# Fitting a minibinder to a TfoX domain

The binder covers a patch of strands and loops where methionines and aromatic side chains lie among lysines and arginines. This surface belongs to a bacterial TfoX N-terminal domain-containing protein, and the 81-residue minibinder meets it mainly through its second helix.

Target sequence: MKKWKPAPREAVAAFEAAISGLAGAEPRKMFGYSCVFAKGNMFAGLHEAGMVLRLPDEERAEFLGLKGSGQFEPMPGRVMREYVVVPKVLLNAPEKLRAWVEKSLAYVSSLPTKPKKGPSGSKRSKSAKK

Starting binder: GEDEDEIYYKVTIEINGKKQTEYFSDKDKIDEMERRFKKLIKSGLLKITVKEVKKSEVPYLNADVYEFIMIHLEKVLKAAQ

Here is the predicted structure of the unmutated complex.
């Protein structure tokens, strides 16, 4: 059985610095990796691939223009569309990284906290009859 | 209508003695999780406990959490094979 791989040390250091003193950030662990939520939504975290951020479409497109960035693909063929992997150039640029983390926080803070209804979740509409 | 009567699900996922608790609004997602990973459950590597809860007992919901869980469980399944 393969062991769970830790996040790279430089990503850990950059993540911790980037979320330090960040108002509204709620730290959690997801399967052993440190991550951070706001209003119940994850916006940044660590993985064996490095540090990841959640960004809306326009900011994500801008981010993906950075050298060495990429979409987050935690296993082959499984892309998490809204998440990007922080490139080494940003891990070495703490003020720029903090600015991107703040954009991620602002994004998820604008999202509703209510649960998303599932594909089958129309029983209520079917049961509302005579 | 009012969402306060809506049933939510507290799901505890245990792998090798380590627990992760998450909250879902959609029972079908939980049923799919149990169906897809039935081999892990039967082998004792995965334990899933489901409890119905009220909206007031739900601290957070996030669409991405389900996908993170499913991807993690797929990694565990492949590693066990």
């Amino acid at each position: 059985m393969k062991k769970w791989k830790p996040a790279p040390r430089e990503a850990v250091a950059a993540f911790e610095a980037a979320i330090s003193g960040l108002a509204g950030a709620e730290p959690r662990k997801m399967f052993g990796y440190s991550c951070v939520f706001a209003k119940g939504n994850m916006f940044a975290g660590l993985h064996e691939a490095g540090m990841v951020l959640r960004l809306p479409d326009e900011e994500r497109a801008e981010f993906l223009g950075l050298k060495g960035s990429g979409q987050f693909e935690p296993m082959p063929g499984r892309v998490m569309r809204e998440y990007v992997v922080v490139p080494k150039v940003l891990l070495n640029a703490p003020e720029k990284l903090r600015a991107w983390v703040e954009k991620s926080l602002a994004y998820v803070s604008s999202l509703p906290t209510k649960p998303k209804k599932g594909p089958s979740g129309s029983k209520r509409s079917k049961s509302a009859k005579k | 209508g009012e969402d306060e009567d809506e049933i939510y699900y507290k799901v505890t996922i245990e792998i090798n003695g380590k627990k992760q608790t998450e909250y879902f609004s959609d029972k079908d997602k939980i049923d799919e999780m149990e169906r897809r990973f039935k081999k892990l459950i039967k082998s004792g590597l995965l334990k899933i406990t489901v409890k119905e809860v009220k909206k007031s007992e739900v601290p957070y919901l996030n669409a991405d959490v389900y996908e993170f869980i499913m991807i993690h469980l797929e990694k565990v399944l492949k590693a066990a094979q």

All structures here are computed models, and all binding outcomes are predicted from them rather than measured. Each mutant is built on the best binder so far, the incumbent. Residues belong to the binder unless marked as the target's.

## Mutant 1

F68 rests on target M42, M80 and Y83, I69 on target F31, and A79 grazes target M1. With F68->I, I69->R and A79->Y, does the binder hold on any differently?

Result: Yes, its predicted hold is far weaker, and the starting design stays. No reliable pose emerges. Losing a ring or putting charge against a nonpolar patch could be responsible.

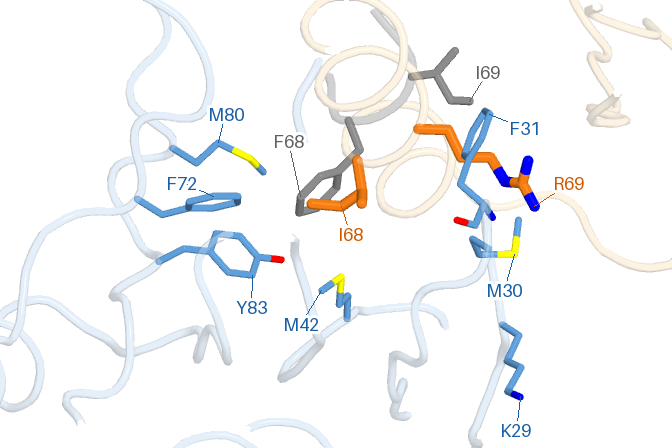
F68->I and I69->R near target F31, M42 and M80, with old side chains gray, new ones orange and target residues blue. These views use one predicted model apiece and draw its polar contacts as dashes; only those that persist from model to model count as bonds in the text.

## Mutant 2

I71 touches target P74, M75, R78 and M80, E74 pairs with target R78, and D28 has no lasting contact. Do D28->P, I71->V and E74->S enhance binding?

Result: No, they reduce predicted binding and are dropped. The pose is uncertain; shorter side chains may cover the target loop poorly, or proline may disturb the binder's first helix.

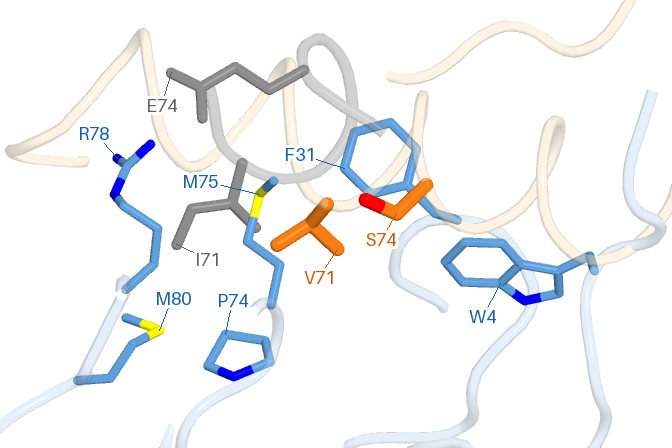
I71->V and E74->S, laid onto the earlier pose, near target M75 and R78.

## Mutant 3

Loop residue N16 and strand residue K18 lack steady partners, while D26 touches target G118. Where does the N16->Y, K18->E, D26->E mutant land relative to the incumbent?

Result: Above it in predicted binding, so all three carry forward. Y16 lies against target K3 and W4, E18 brushes target F31 and G32, and E26 loses contact. The added aromatic packing may help, though it is not tested alone.

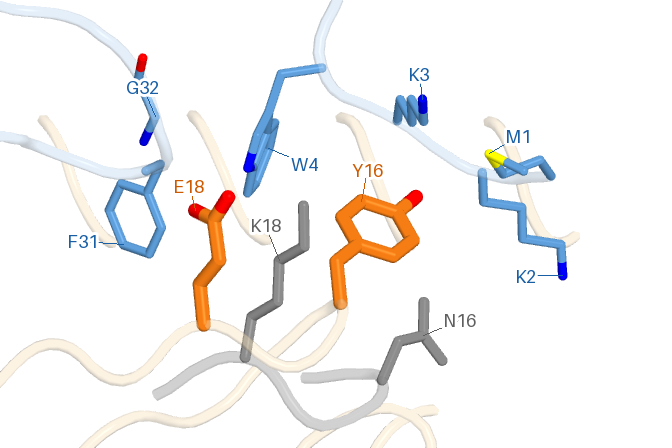
N16->Y and K18->E near target K3, W4, F31 and G32.

## Mutant 4

H72, in the second helix, sits against target W4, F31 and Y33. Does H72->P reduce binding?

Result: Yes, predicted binding falls sharply, and the incumbent stands. The binder cannot be placed reliably. Proline lacks a backbone hydrogen-bond donor and probably disrupts the helix.

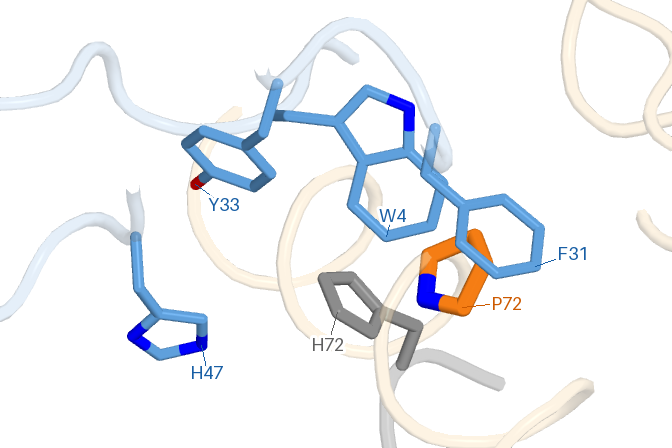
H72->P, laid onto the earlier pose, near target W4, F31 and Y33.

## Mutant 5

Q20 hydrogen-bonds to the backbone of target F31, F68 contacts target M42, F72, M80 and Y83, and M70 has no steady partner. If we swap in Q20->V, F68->H and M70->E, does the hold change?

Result: Yes, the modelled hold weakens greatly, and the mutant is discarded. Its placement is unclear, but valine cannot make glutamine's side-chain hydrogen bond, and histidine may be too polar at 68.

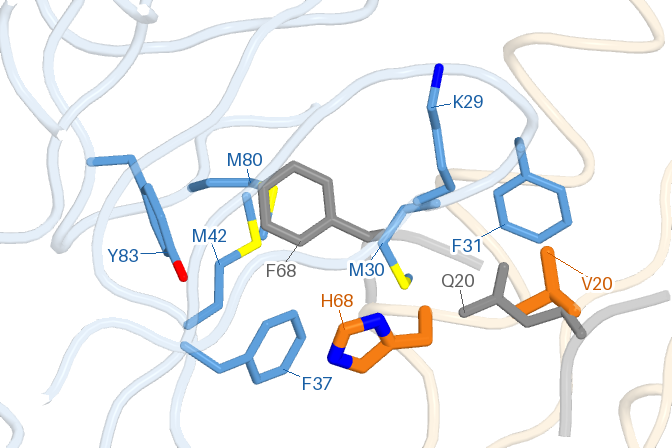
F68->H and Q20->V, laid onto the earlier pose, near target M30, F31 and M42.

## Mutant 6

H72 still lies against target W4, F31 and Y33. Does H72->E enhance binding?

Result: Yes, predicted binding rises greatly, giving a new incumbent. E72 keeps contact with target W4 and F31 and adds a hydrogen bond to target H47. Glutamate likely suits this site because its carbon stem can lie against rings while its tip accepts hydrogen bonds.

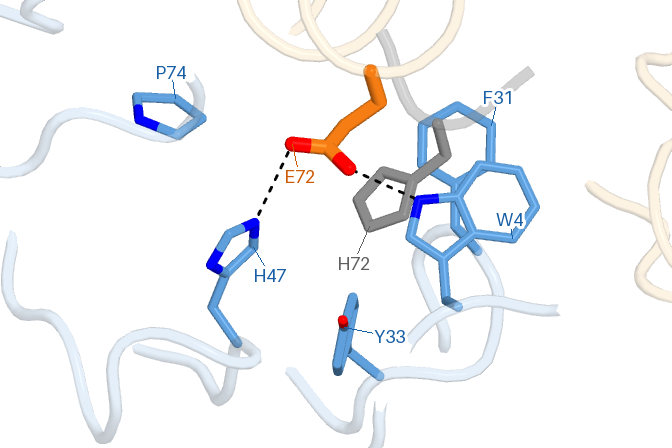
H72->E near target W4, F31 and H47.

## Mutant 7

D64, early in the second helix, forms a salt bridge with target R54; strand residue Y23 makes no lasting contact. Where do Y23->F and D64->S land against the incumbent?

Result: Above it, by prediction, and both are kept. S64 hydrogen-bonds to target N41, while F23 stays off the interface. A small polar group may fit better at 64, though F23 could act through the fold.

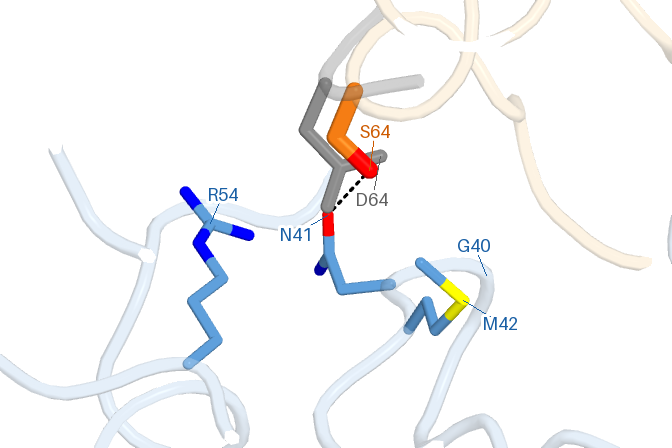
D64->S near target N41 and R54.

## Mutant 8

I15 touches target W4 and F31, E22 pairs with target R28, and S64 bonds to target N41. Do I15->M, E22->S and S64->N reduce binding?

Result: No, predicted binding holds, and the incumbent stays. N64 hydrogen-bonds to target Y83 and the target M42 backbone, but M15 leaves target F31 and S22 loses the salt bridge. Gains and losses may cancel.

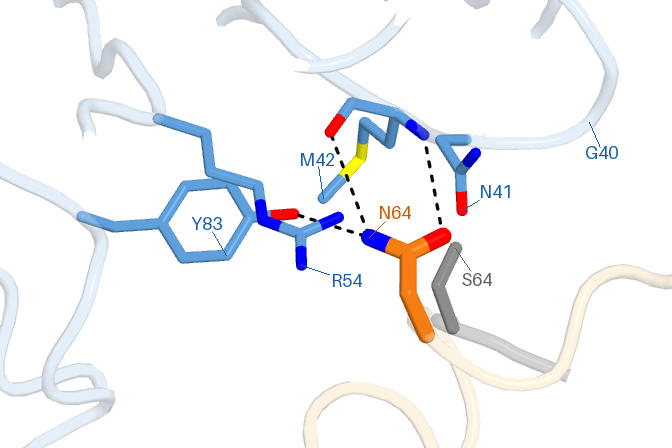
S64->N near target N41, M42, R54 and Y83.

## Mutant 9

R36, in the first helix, has no steady target partner. With R36->K, does the binder hold on any differently?

Result: Not really; the computed hold is similar, so R36 remains. K36 sits near the like-charged target R78, and preserving the positive charge probably changes little.

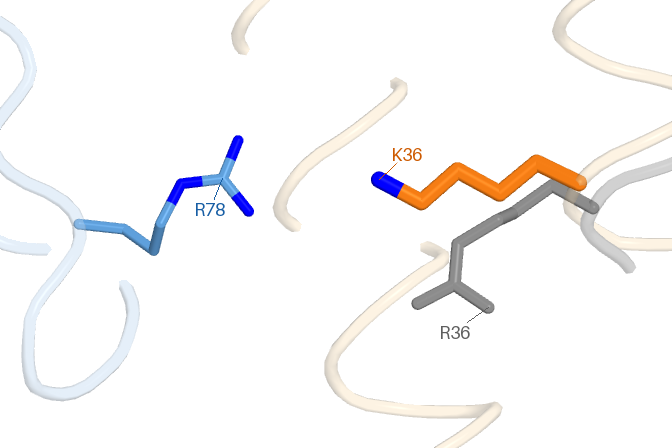
R36->K near target R78.

## Mutant 10

Y60 rests on target K39 and G40, I71 on the target loop around M75, and E72 hydrogen-bonds to target W4 and H47. Do Y60->D, I71->L and E72->F enhance binding?

Result: No, predicted binding drops steeply, and none is kept. The pose shifts, D60 pairs with target K116, and L71 keeps isoleucine's partners. Phenylalanine at 72 touches target W4 and F31 but forfeits both hydrogen bonds, a plausible cost.

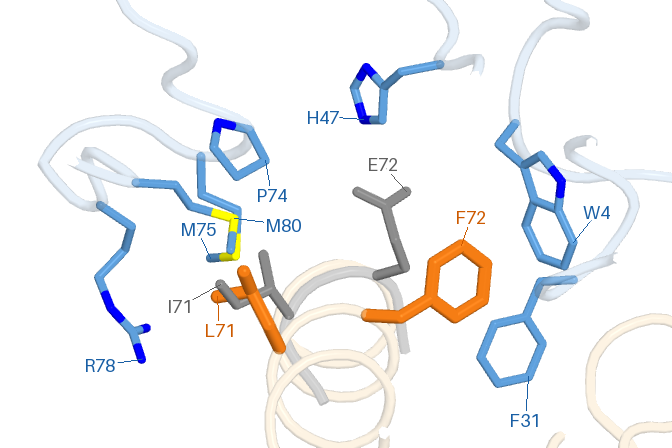
I71->L and E72->F near target W4, F31, H47 and M75.

## Mutant 11

F68 contacts target M30, F31, H47, F72 and M80, while E74 and K75 pair with target R78 and E48, respectively. Where do F68->Y, E74->Q and K75->R land?

Result: On par in predicted binding, so the incumbent remains. Y68 adds target M42, R75 keeps its salt bridge, and Q74 loses its own while still touching target M75. The site around 68 apparently has room for a hydroxyl.

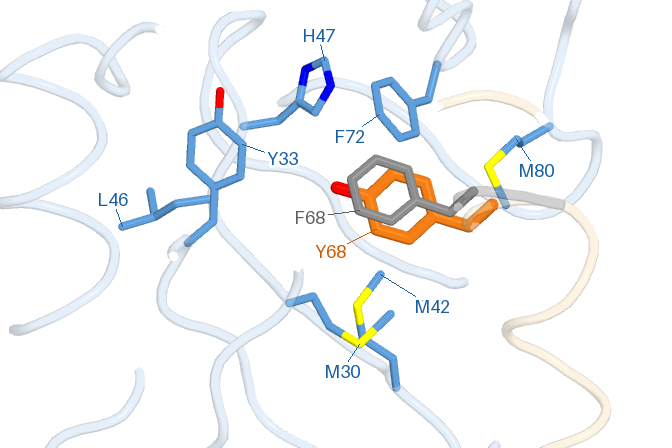
F68->Y near target M30, M42, H47 and M80.

## Mutant 12

R36 lacks a steady contact, and loop residue K55 lies near the positive target K114. Do R36->K and K55->R reduce binding?

Result: No, modelled binding holds, and neither is adopted. K36 and R55 sit near target R78 and K114, respectively, so any repulsion probably persists.

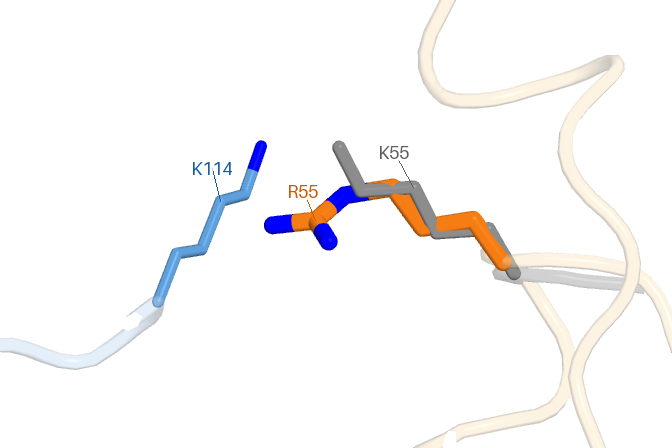
K55->R near target K114.

## Mutant 13

Y8 grazes target K117, K55 neighbours target K114, and F68 sits among the target's methionines and rings. If we swap in Y8->A, K55->R and F68->Y, does the hold change?

Result: Yes, the binder is predicted to hold on better, and this becomes the incumbent. A8 makes no lasting contact, R55 hydrogen-bonds to the target T113 backbone, and Y68 trades target F31 for target M42. Both R55 and Y68 appeared in neutral mutants, so the gain may reflect A8 or the combination.

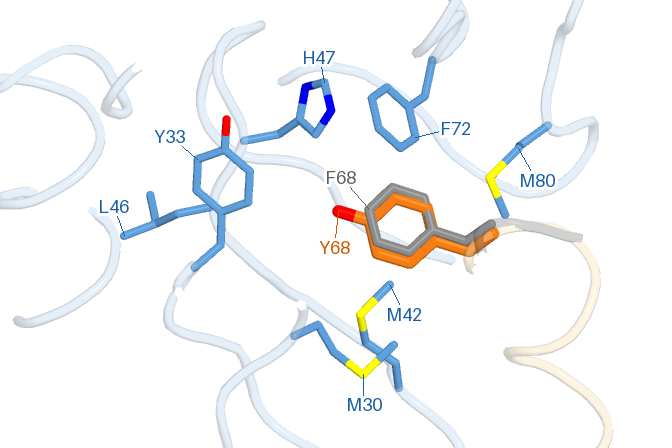
F68->Y near target M30, M42, F72 and M80.

## Mutant 14

L73, in the second helix, only brushes target F31. Does L73->S enhance binding?

Result: No, predicted binding is far weaker, so leucine stays. S73 has no steady partner, and nearby I69 and V76 lose target M30 and W4, respectively. Leucine's slight contact cannot explain so much; it may brace the helix within the binder.

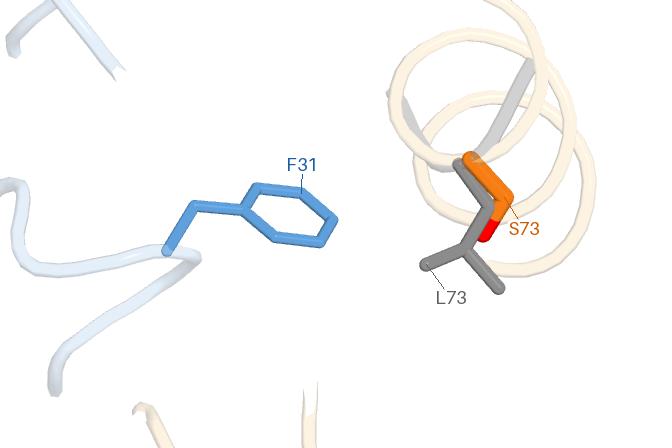
L73->S near target F31.

## Mutant 15

E6 grazes target K117, L61 rests on target P115, and E72 bonds to target W4 and H47. Where do E6->L, L61->M and E72->L land?

Result: Far below the incumbent in predicted binding, so they are dropped. In a shifted pose, L6 meets target K117 and M61 lies along target T113 to P115. L72 keeps its packing but loses the hydrogen bonds, again suggesting, without isolating the cause, that they matter.

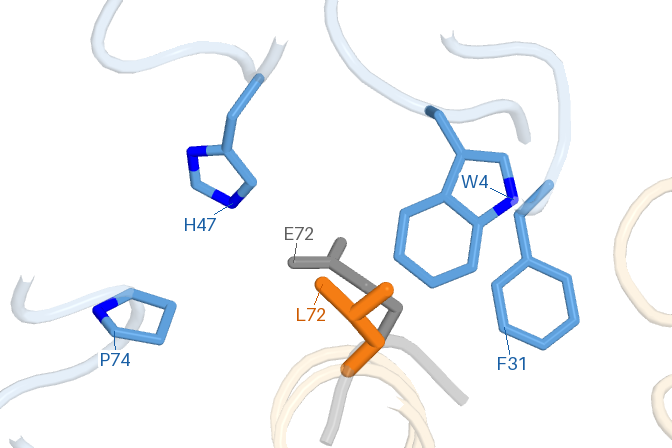
E72->L near target W4, F31 and H47.

## Mutant 16

E6 lightly touches target K117, and E67 skims target V79 and M80. Do E6->S and E67->I reduce binding?

Result: No, computed binding holds, and the incumbent is retained. Neither new side chain has a lasting target contact, so both positions seem peripheral.

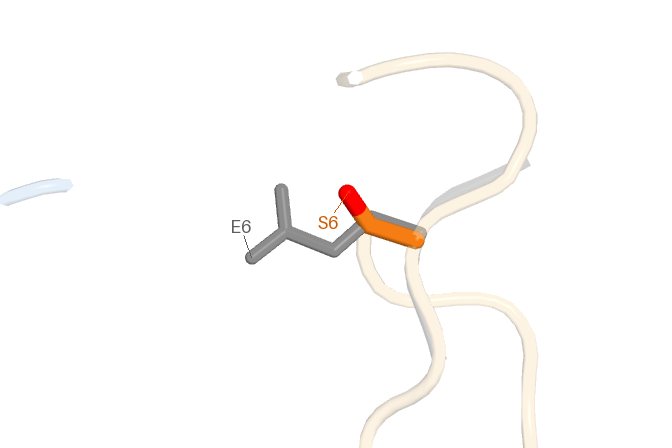
E6->S, with the old binder laid onto the new pose and no target residue close enough to draw.

## What this target wants

The best design is mutant 13, with a confidently modelled interface and far better predicted binding than the start. It carries Y8->A, N16->Y, K18->E, Y23->F, D26->E, K55->R, D64->S, F68->Y and H72->E.

Final binder: GEDEDEIAYKVTIEIYGEKQTEFFSEKDKIDEMERRFKKLIKSGLLKITVKEVKRSEVPYLNASVYEYIMIELEKVLKAAQ

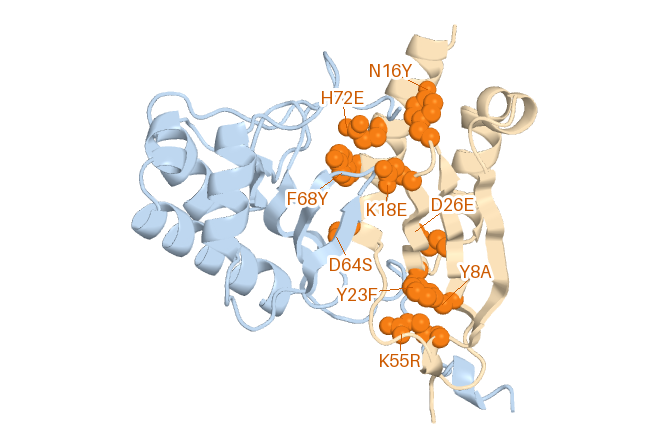
The final complex, with the target pale blue, the binder pale orange and side chains that differ from the start as orange spheres.

The predictions favor an intact second helix with glutamate at 72, hydrogen-bonding to target W4 and H47; this is the only gain traced to a single mutation. Around it, they favor tyrosine or phenylalanine at 68, nonpolar V65, I69 and I71 against the target's methionines and rings, and leucine at 73. A neutral hydrogen-bonding residue suits position 64, near target N41.

Outside the helix, the favored model covers target W4 with I15 and Y16, bonds Q20 to the target F31 backbone, and pairs E22 with target R28.

The predictions argue against proline at 72 and serine at 73. Less certainly, since other mutations came along, they also disfavor phenylalanine or leucine at 72, isoleucine or histidine at 68, arginine at 69 and valine at 71.